The target was a bacterial carrier domain-containing protein, possibly a single domain of a longer chain. The binder was a 121-residue nanobody (VHH).

Target sequence: MTTEQLETEILSAFREVLRKPDLTADDDFFSVGGDSLLAVEVSYTISESLGQEVDPLIVYVNPTATSCASAVAEATTGDQDGRDPHAR

Starting nanobody: EVQLLESGGGEVQPGGSLRLSCAASGFTVSDYLMSWYRQAPGKQREWVSTIAIDGLLLYAESVKGRFTISRDNAKNTLYLQMSSLRAEDTAVYYCAALDFSGSSSSFQQYWGQGTLVTVKP

The two are predicted to dock like this:
Amino acid sequence: MTTEQLETEILSAFREVLRKPDLTADDDFFSVGGDSLLAVEVSYTISESLGQEVDPLIVYVNPTATSCASAVAEATTGDQDGRDPHAR
Amino acid sequence: EVQLLESGGGEVQPGGSLRLSCAASGFTVSDYLMSWYRQAPGKQREWVSTIAIDGLLLYAESVKGRFTISRDNAKNTLYLQMSSLRAEDTAVYYCAALDFSGSSSSFQQYWGQGTLVTVKP
């Protein structure tokens, strides 16, 4: 699955959970009405849509559909772990 | 200064139990989203469990029913009770704290140095 395909699926999950069909991939989940409970809910929706388990805190660190897609893509490659705290 | 120090790792046989501890300083564990992650050699880091500020407990499917996350606010410490351990649970386990006080994409996540759990055949 490409990063662009991941972004599309994740954006769809944002739109569904927040009930905001006009969101864009650059909208920040928390700025447009997300909260801590909805963030957990959307992570489960993303997991179901992608058929893989994602970190339930993914949107806290990656609050846009674009950044979430990048994080998921990095997690699926062995040499390019996206969760390395020293990679900055 | 925020600091997280994991302990309690070691070698166990399959089916065994361990309790991991994460001593926190510089913040109160009940004010942050507290999580355990793990990373096996040559694999990506994966989420294990989270205890939310309101006490909601979340577990990865691979550990549900075997691991229990908890916190002790008096000791400012996060725990992971692991039971029915399997070879695939072998990993370095990391404590993580999410500072939810920032806005939008600036949330700060803090990490410990990790503690090694080895489940021997």

The target site combined helix residues, including F30, V40 and Y60, with loop residues such as D55, P56 and L57. Numbering ran sequentially along each chain, without an antibody numbering scheme. Every structure and every effect on binding came from a predictive model, and none was measured. Each candidate was built on the best design so far, called the reference, and compared with it.

## Candidate 1: positions 58 and 104

The nanobody received L to F at position 58 in CDR2 and S to H at position 104 in CDR3, two of its binding loops. The starting design could not be placed reliably on the target, so its contacts were unknown. In summary, the pair was a predicted setback. This candidate also lacked a reliable pose, leaving the cause open.

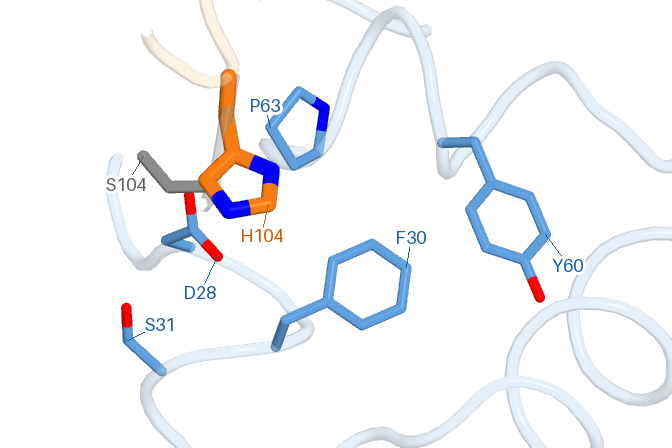
S to H at position 104, with the old side chain gray, the new one orange, and target residues including D28 and F30 blue. Only one of the repeated predictions is pictured each time, with dashes for its possible hydrogen bonds; some don't hold up in repeat predictions, and the text doesn't count them.

## Candidate 2: position 104

S to K at position 104 replaced a small hydroxyl side chain with a long, positive one. Upon this mutation, the complex was predicted to form about as readily. The pose stayed uncertain, so no partner for the charge could be assigned.

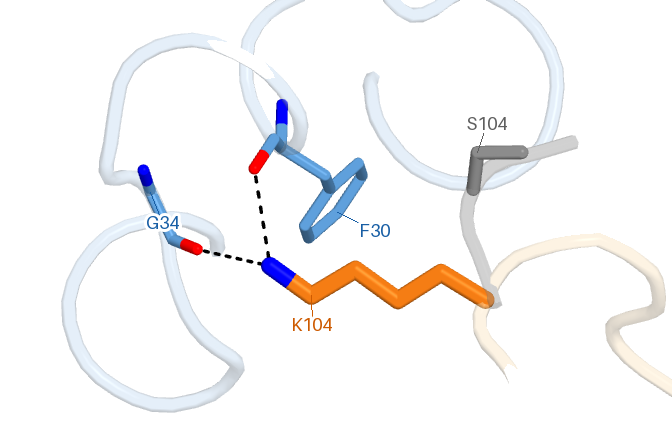
S to K at position 104, overlaid near target F30 and G34.

## Candidate 3: positions 104 and 109

S to Q at position 104 accompanied Q to Y at position 109, both in CDR3. Following these mutations, predicted binding was reduced. Both side chains grew, but no dependable contacts explained the loss.

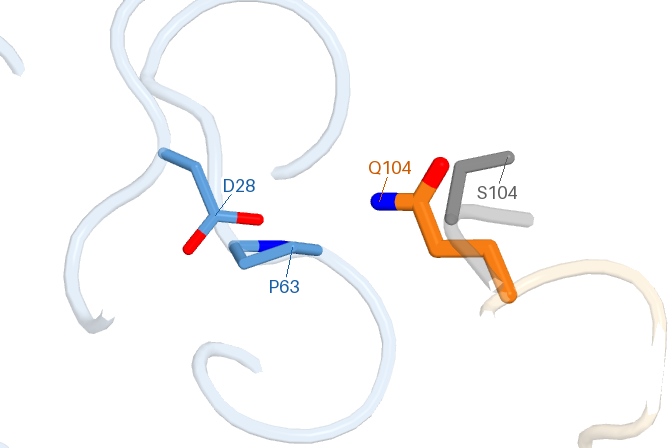
S to Q at position 104, overlaid near target D28 and P63.

## Candidate 4: positions 33 and 104

L to A at position 33 shortened a CDR1 side chain, while S to R at position 104 added positive charge. Applied to the reference, the pair disfavored binding in the model. Lost hydrophobic surface may have contributed, but the pose was unresolved and the mutations could not be separated.

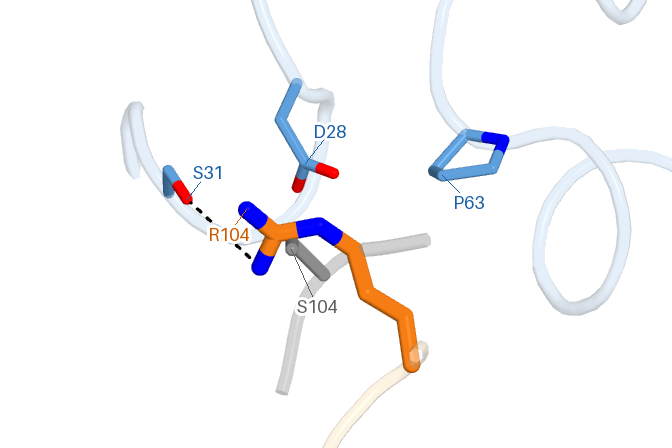
S to R at position 104, with target D28, S31 and P63.

## Candidate 5: position 107

F to R at position 107 exchanged an aromatic ring in CDR3 for a charged group. In the screen, it was predicted to leave binding essentially unchanged. With neither design docked convincingly, the comparison said little about this position's preferences.

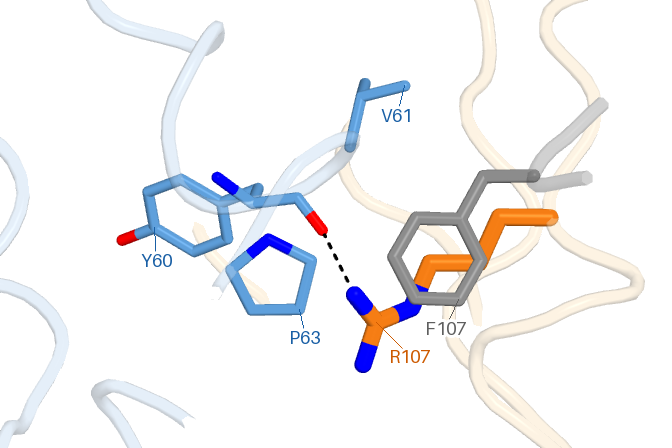
F to R at position 107, overlaid near target Y60, V61 and P63.

## Candidate 6: position 50

T to M at position 50 put a longer, flexible, nonpolar side chain in CDR2. Overall, the predicted change was neutral. M50 rested against target L57, a chemically sensible pairing, but it brought no clear advantage and was not kept.

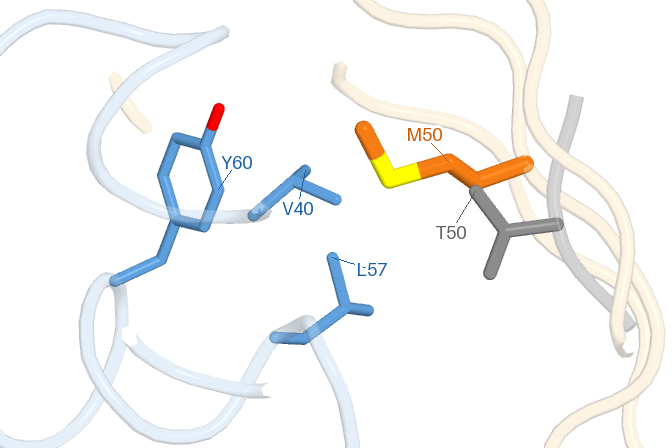
T to M at position 50, with target V40, L57 and Y60.

## Candidate 7: position 98

L to Y at position 98 introduced a ring and a hydroxyl near the base of CDR3. With this mutation, the modelled complex formed less readily. No trustworthy pose showed why, and the starting design remained the reference.

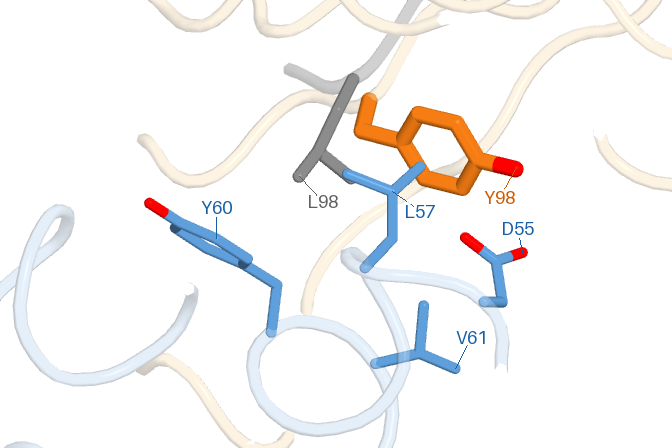
L to Y at position 98, with target D55, L57, Y60 and V61.

## Candidate 8: position 100

F to V at position 100 replaced a large CDR3 ring with a small branched side chain. Afterward, predicted binding was enhanced. The nanobody now had a well-defined pose, with V100 against target Y60. Valine plausibly supplied hydrophobic contact where phenylalanine had been too bulky. This candidate became the reference.

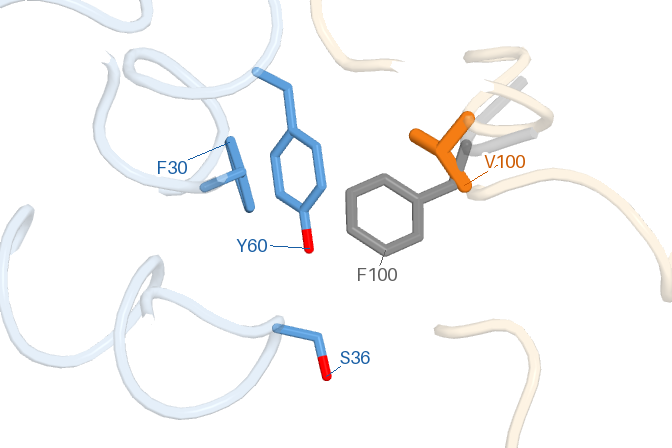
F to V at position 100, with target F30, S36 and Y60.

## Candidate 9: position 107

F to Q at position 107 replaced a ring that, in the new reference, lay against target F30 and Y60. The mutation strongly disfavored predicted binding, and the pose became uncertain. A polar amide was probably a poor substitute for a flat, nonpolar face beside two aromatic residues.

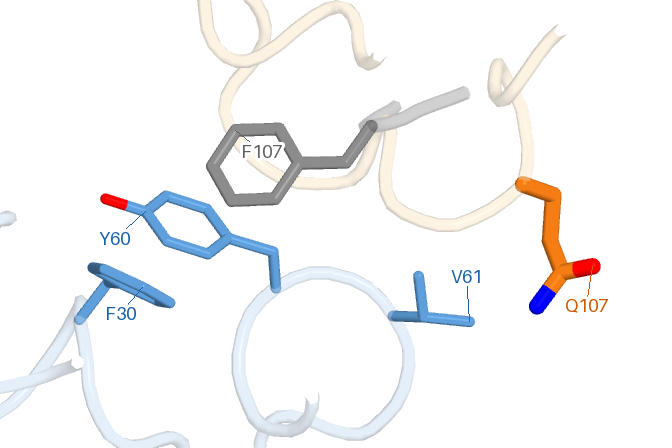
F to Q at position 107, overlaid on the reference pose with target F30, Y60 and V61.

## Candidate 10: position 33

L to S at position 33 altered the CDR1 residue that touched target L57 and Y60. It was predicted to weaken binding greatly. No reliable pose remained, and serine was likely too short and polar to cover this hydrophobic patch.

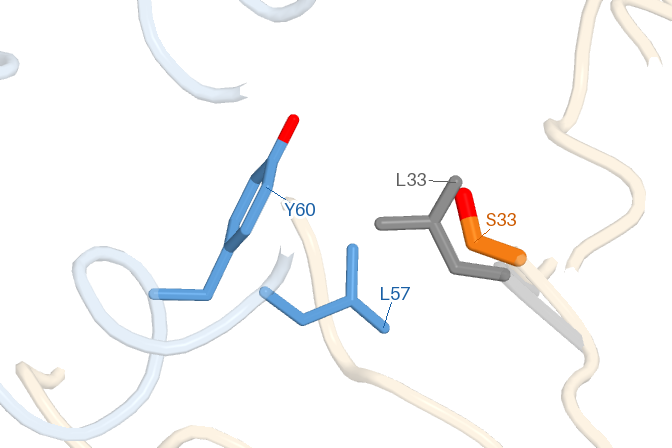
L to S at position 33, overlaid on the reference pose with target L57 and Y60.

## Candidate 11: position 35

S to K at position 35 lengthened a CDR1 residue that only grazed target L57. On balance, the prediction was neutral. K35 formed a salt bridge with target D55, but the nanobody adopted a different pose. Rearrangement, or the cost of stripping water from the charges, may have offset the attraction. The reference kept S35.

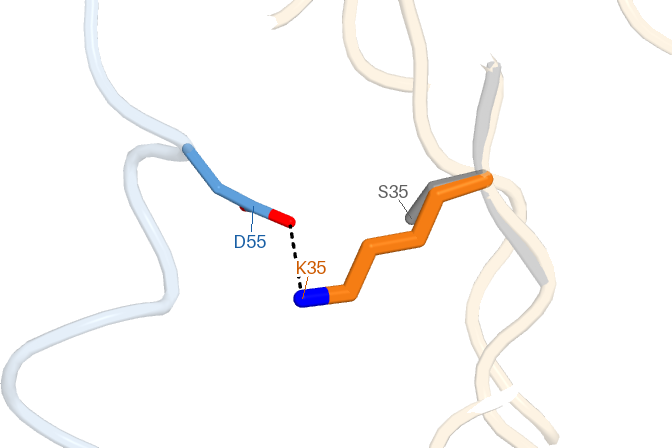
S to K at position 35, overlaid on the new pose with target D55.

## Candidate 12: position 107

F to M at position 107 swapped the ring contacting target F30 and Y60 for a flexible hydrophobic chain. Upon this swap, the complex was expected to form less readily. Its geometry was no longer dependable, suggesting that hydrophobicity alone could not replace the ring's shape and rigidity.

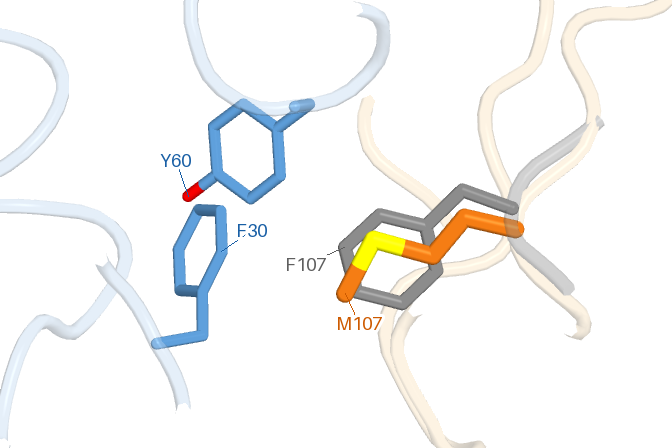
F to M at position 107, with target F30 and Y60.

## Candidate 13: positions 104 and 107

S to Y at position 104 was paired with F to W at position 107. S104 had hydrogen-bonded to target D28 and touched target F30, while F107 met target F30 and Y60. Following these mutations, computed binding was sharply reduced and the pose was unresolved. Two larger rings may have crowded the site, though neither could be blamed individually.

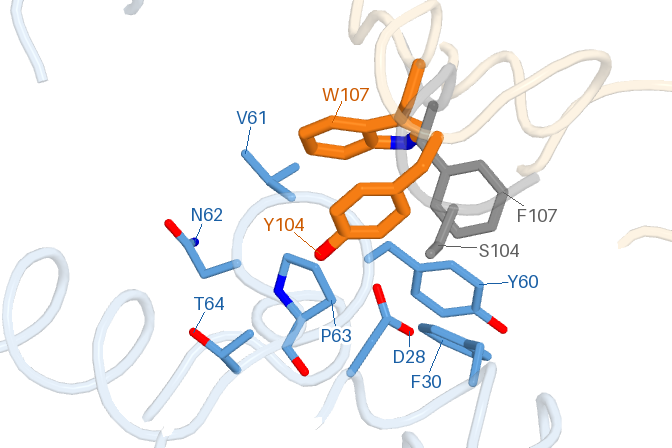
S to Y at position 104 and F to W at position 107, overlaid near target D28, F30 and Y60.

## Candidate 14: position 33

L to I at position 33 moved the branch point of the side chain facing target L57 and Y60. Applied to the reference, it favored binding in the model. I33 kept both partners and perhaps fitted them more closely. Elsewhere, nanobody Q44 lost contact with target D79 and gained a hydrogen bond to the backbone of target E74, so the benefit may not have been purely local. The reference now carried I33 and V100.

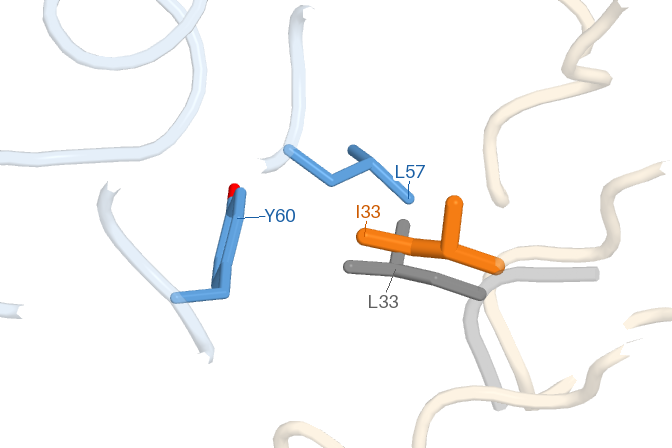
L to I at position 33, with target L57 and Y60.

## Candidate 15: position 107

F to L at position 107 substituted a branched aliphatic group for the ring beside target F30 and Y60. The screen predicted much weaker binding. L107 still reached Y60 but no longer met F30, implying that phenylalanine's value lay in spanning both target rings.

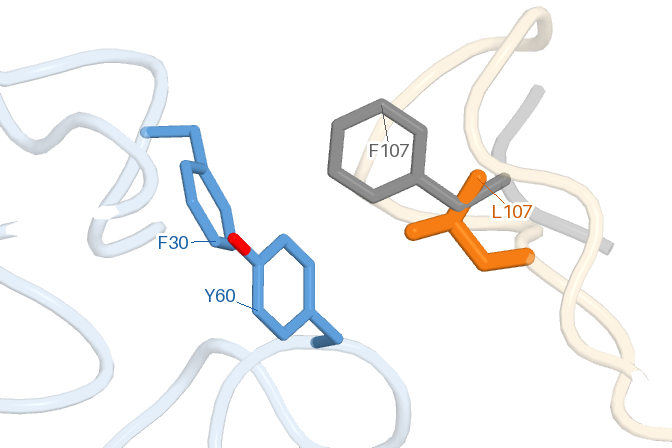
F to L at position 107, with target F30 and Y60.

## Candidate 16: position 58

L to Y at position 58 enlarged the CDR2 residue resting on target V40 and P56. The result was a large predicted setback. Y58 contacted target V40 and Y44, leaving P56. The pose shifted, and nanobody Q44 lost its hydrogen bond to target E74. Accommodating the ring apparently disturbed other parts of the interface.

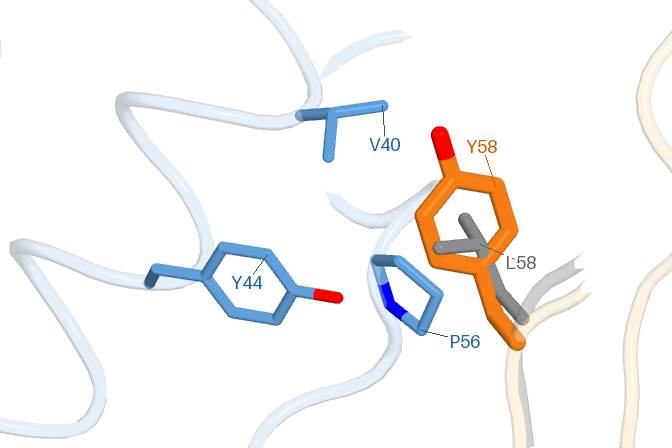
L to Y at position 58, with target V40, Y44 and P56.

## Candidate 17: positions 100 and 109

V to Y at position 100 came with Q to Y at position 109. V100 had sat against target Y60, whereas Q109 only brushed target V61. With both mutations, the modelled complex formed far less readily and had no settled pose. This agreed with a preference for a small residue at position 100, although Y109 could also have contributed.

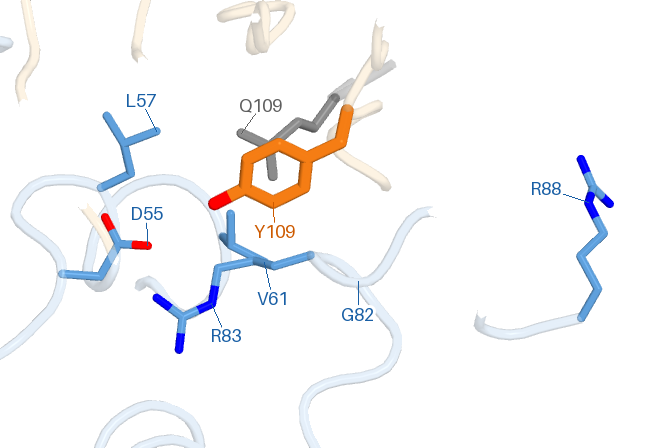
Q to Y at position 109, with target residues including D55, L57 and V61.

## Candidate 18: positions 52 and 59

A to L at position 52 and Y to N at position 59 both changed CDR2. A52 had made no consistent target contact, and Y59 had scarcely reached target E53. Following the pair, predicted binding was enhanced, and both mutations were kept. L52 lightly touched target V40 and L57, N59 stayed marginal at E53, and nanobody W111 gained contact with target P85. Extra hydrophobic coverage may have helped, but these contacts did not clearly explain the gain, and neither mutation was tested alone.

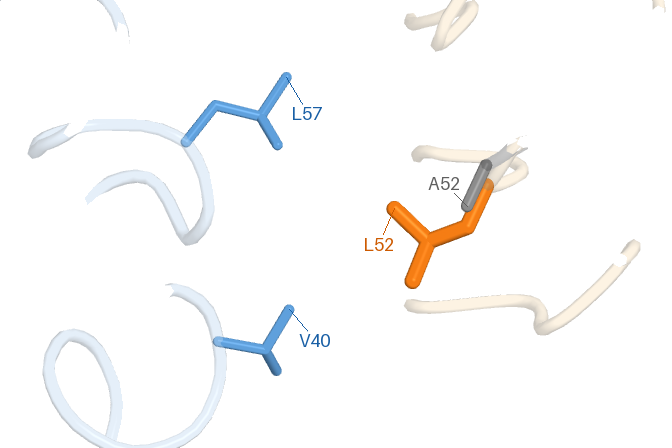
A to L at position 52, with target V40 and L57.

## The final design and the target's preferences

Candidate 18 was the best overall, with a confidently modelled interface and far better predicted binding than the start. It carried L to I at position 33, A to L at position 52, Y to N at position 59 and F to V at position 100.

Final nanobody: EVQLLESGGGEVQPGGSLRLSCAASGFTVSDYIMSWYRQAPGKQREWVSTILIDGLLLNAESVKGRFTISRDNAKNTLYLQMSSLRAEDTAVYYCAALDVSGSSSSFQQYWGQGTLVTVKP

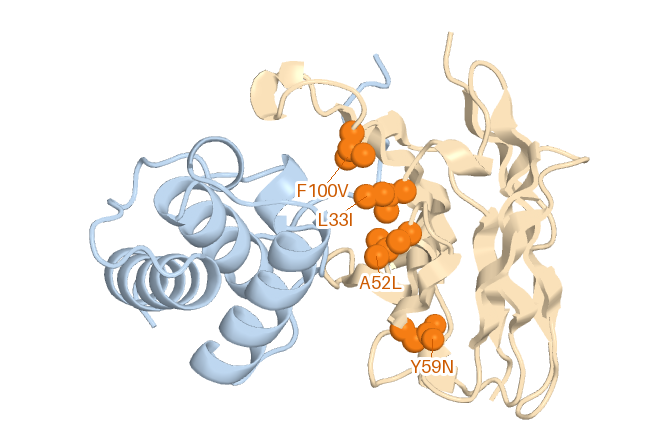
The final complex, with the target pale blue, the nanobody pale orange, and side chains differing from the start as orange spheres.

The predictions favored closely fitted hydrophobic side chains around target F30, L57 and Y60. On the nanobody, that meant phenylalanine at position 107 to span both rings, compact valine at 100 against Y60, and isoleucine at 33 and leucine at 98 across L57 and Y60. Leucine at 58 suited target V40 and P56, while L52 and N59 were supported only as a pair.

Around this core, nanobody S104 hydrogen-bonded to target D28. The framework added hydrogen bonds from Y37 to target D55, from Q44 to the backbone of target E74 and A75, and from the E61 backbone to target E53. Framework W47 lay against target E53, D55 and P56, and W111 against target P85. These framework positions were never varied, so their importance remained untested.

Once the pose was defined, the predictions argued against replacing F107, putting a small polar residue at 33, or installing tyrosine at 58. They also disfavored paired aromatic enlargements in CDR3 and gave no net reward for a salt bridge from position 35. What they favored was nonpolar side chains of matching size and shape, bordered by hydrogen bonds.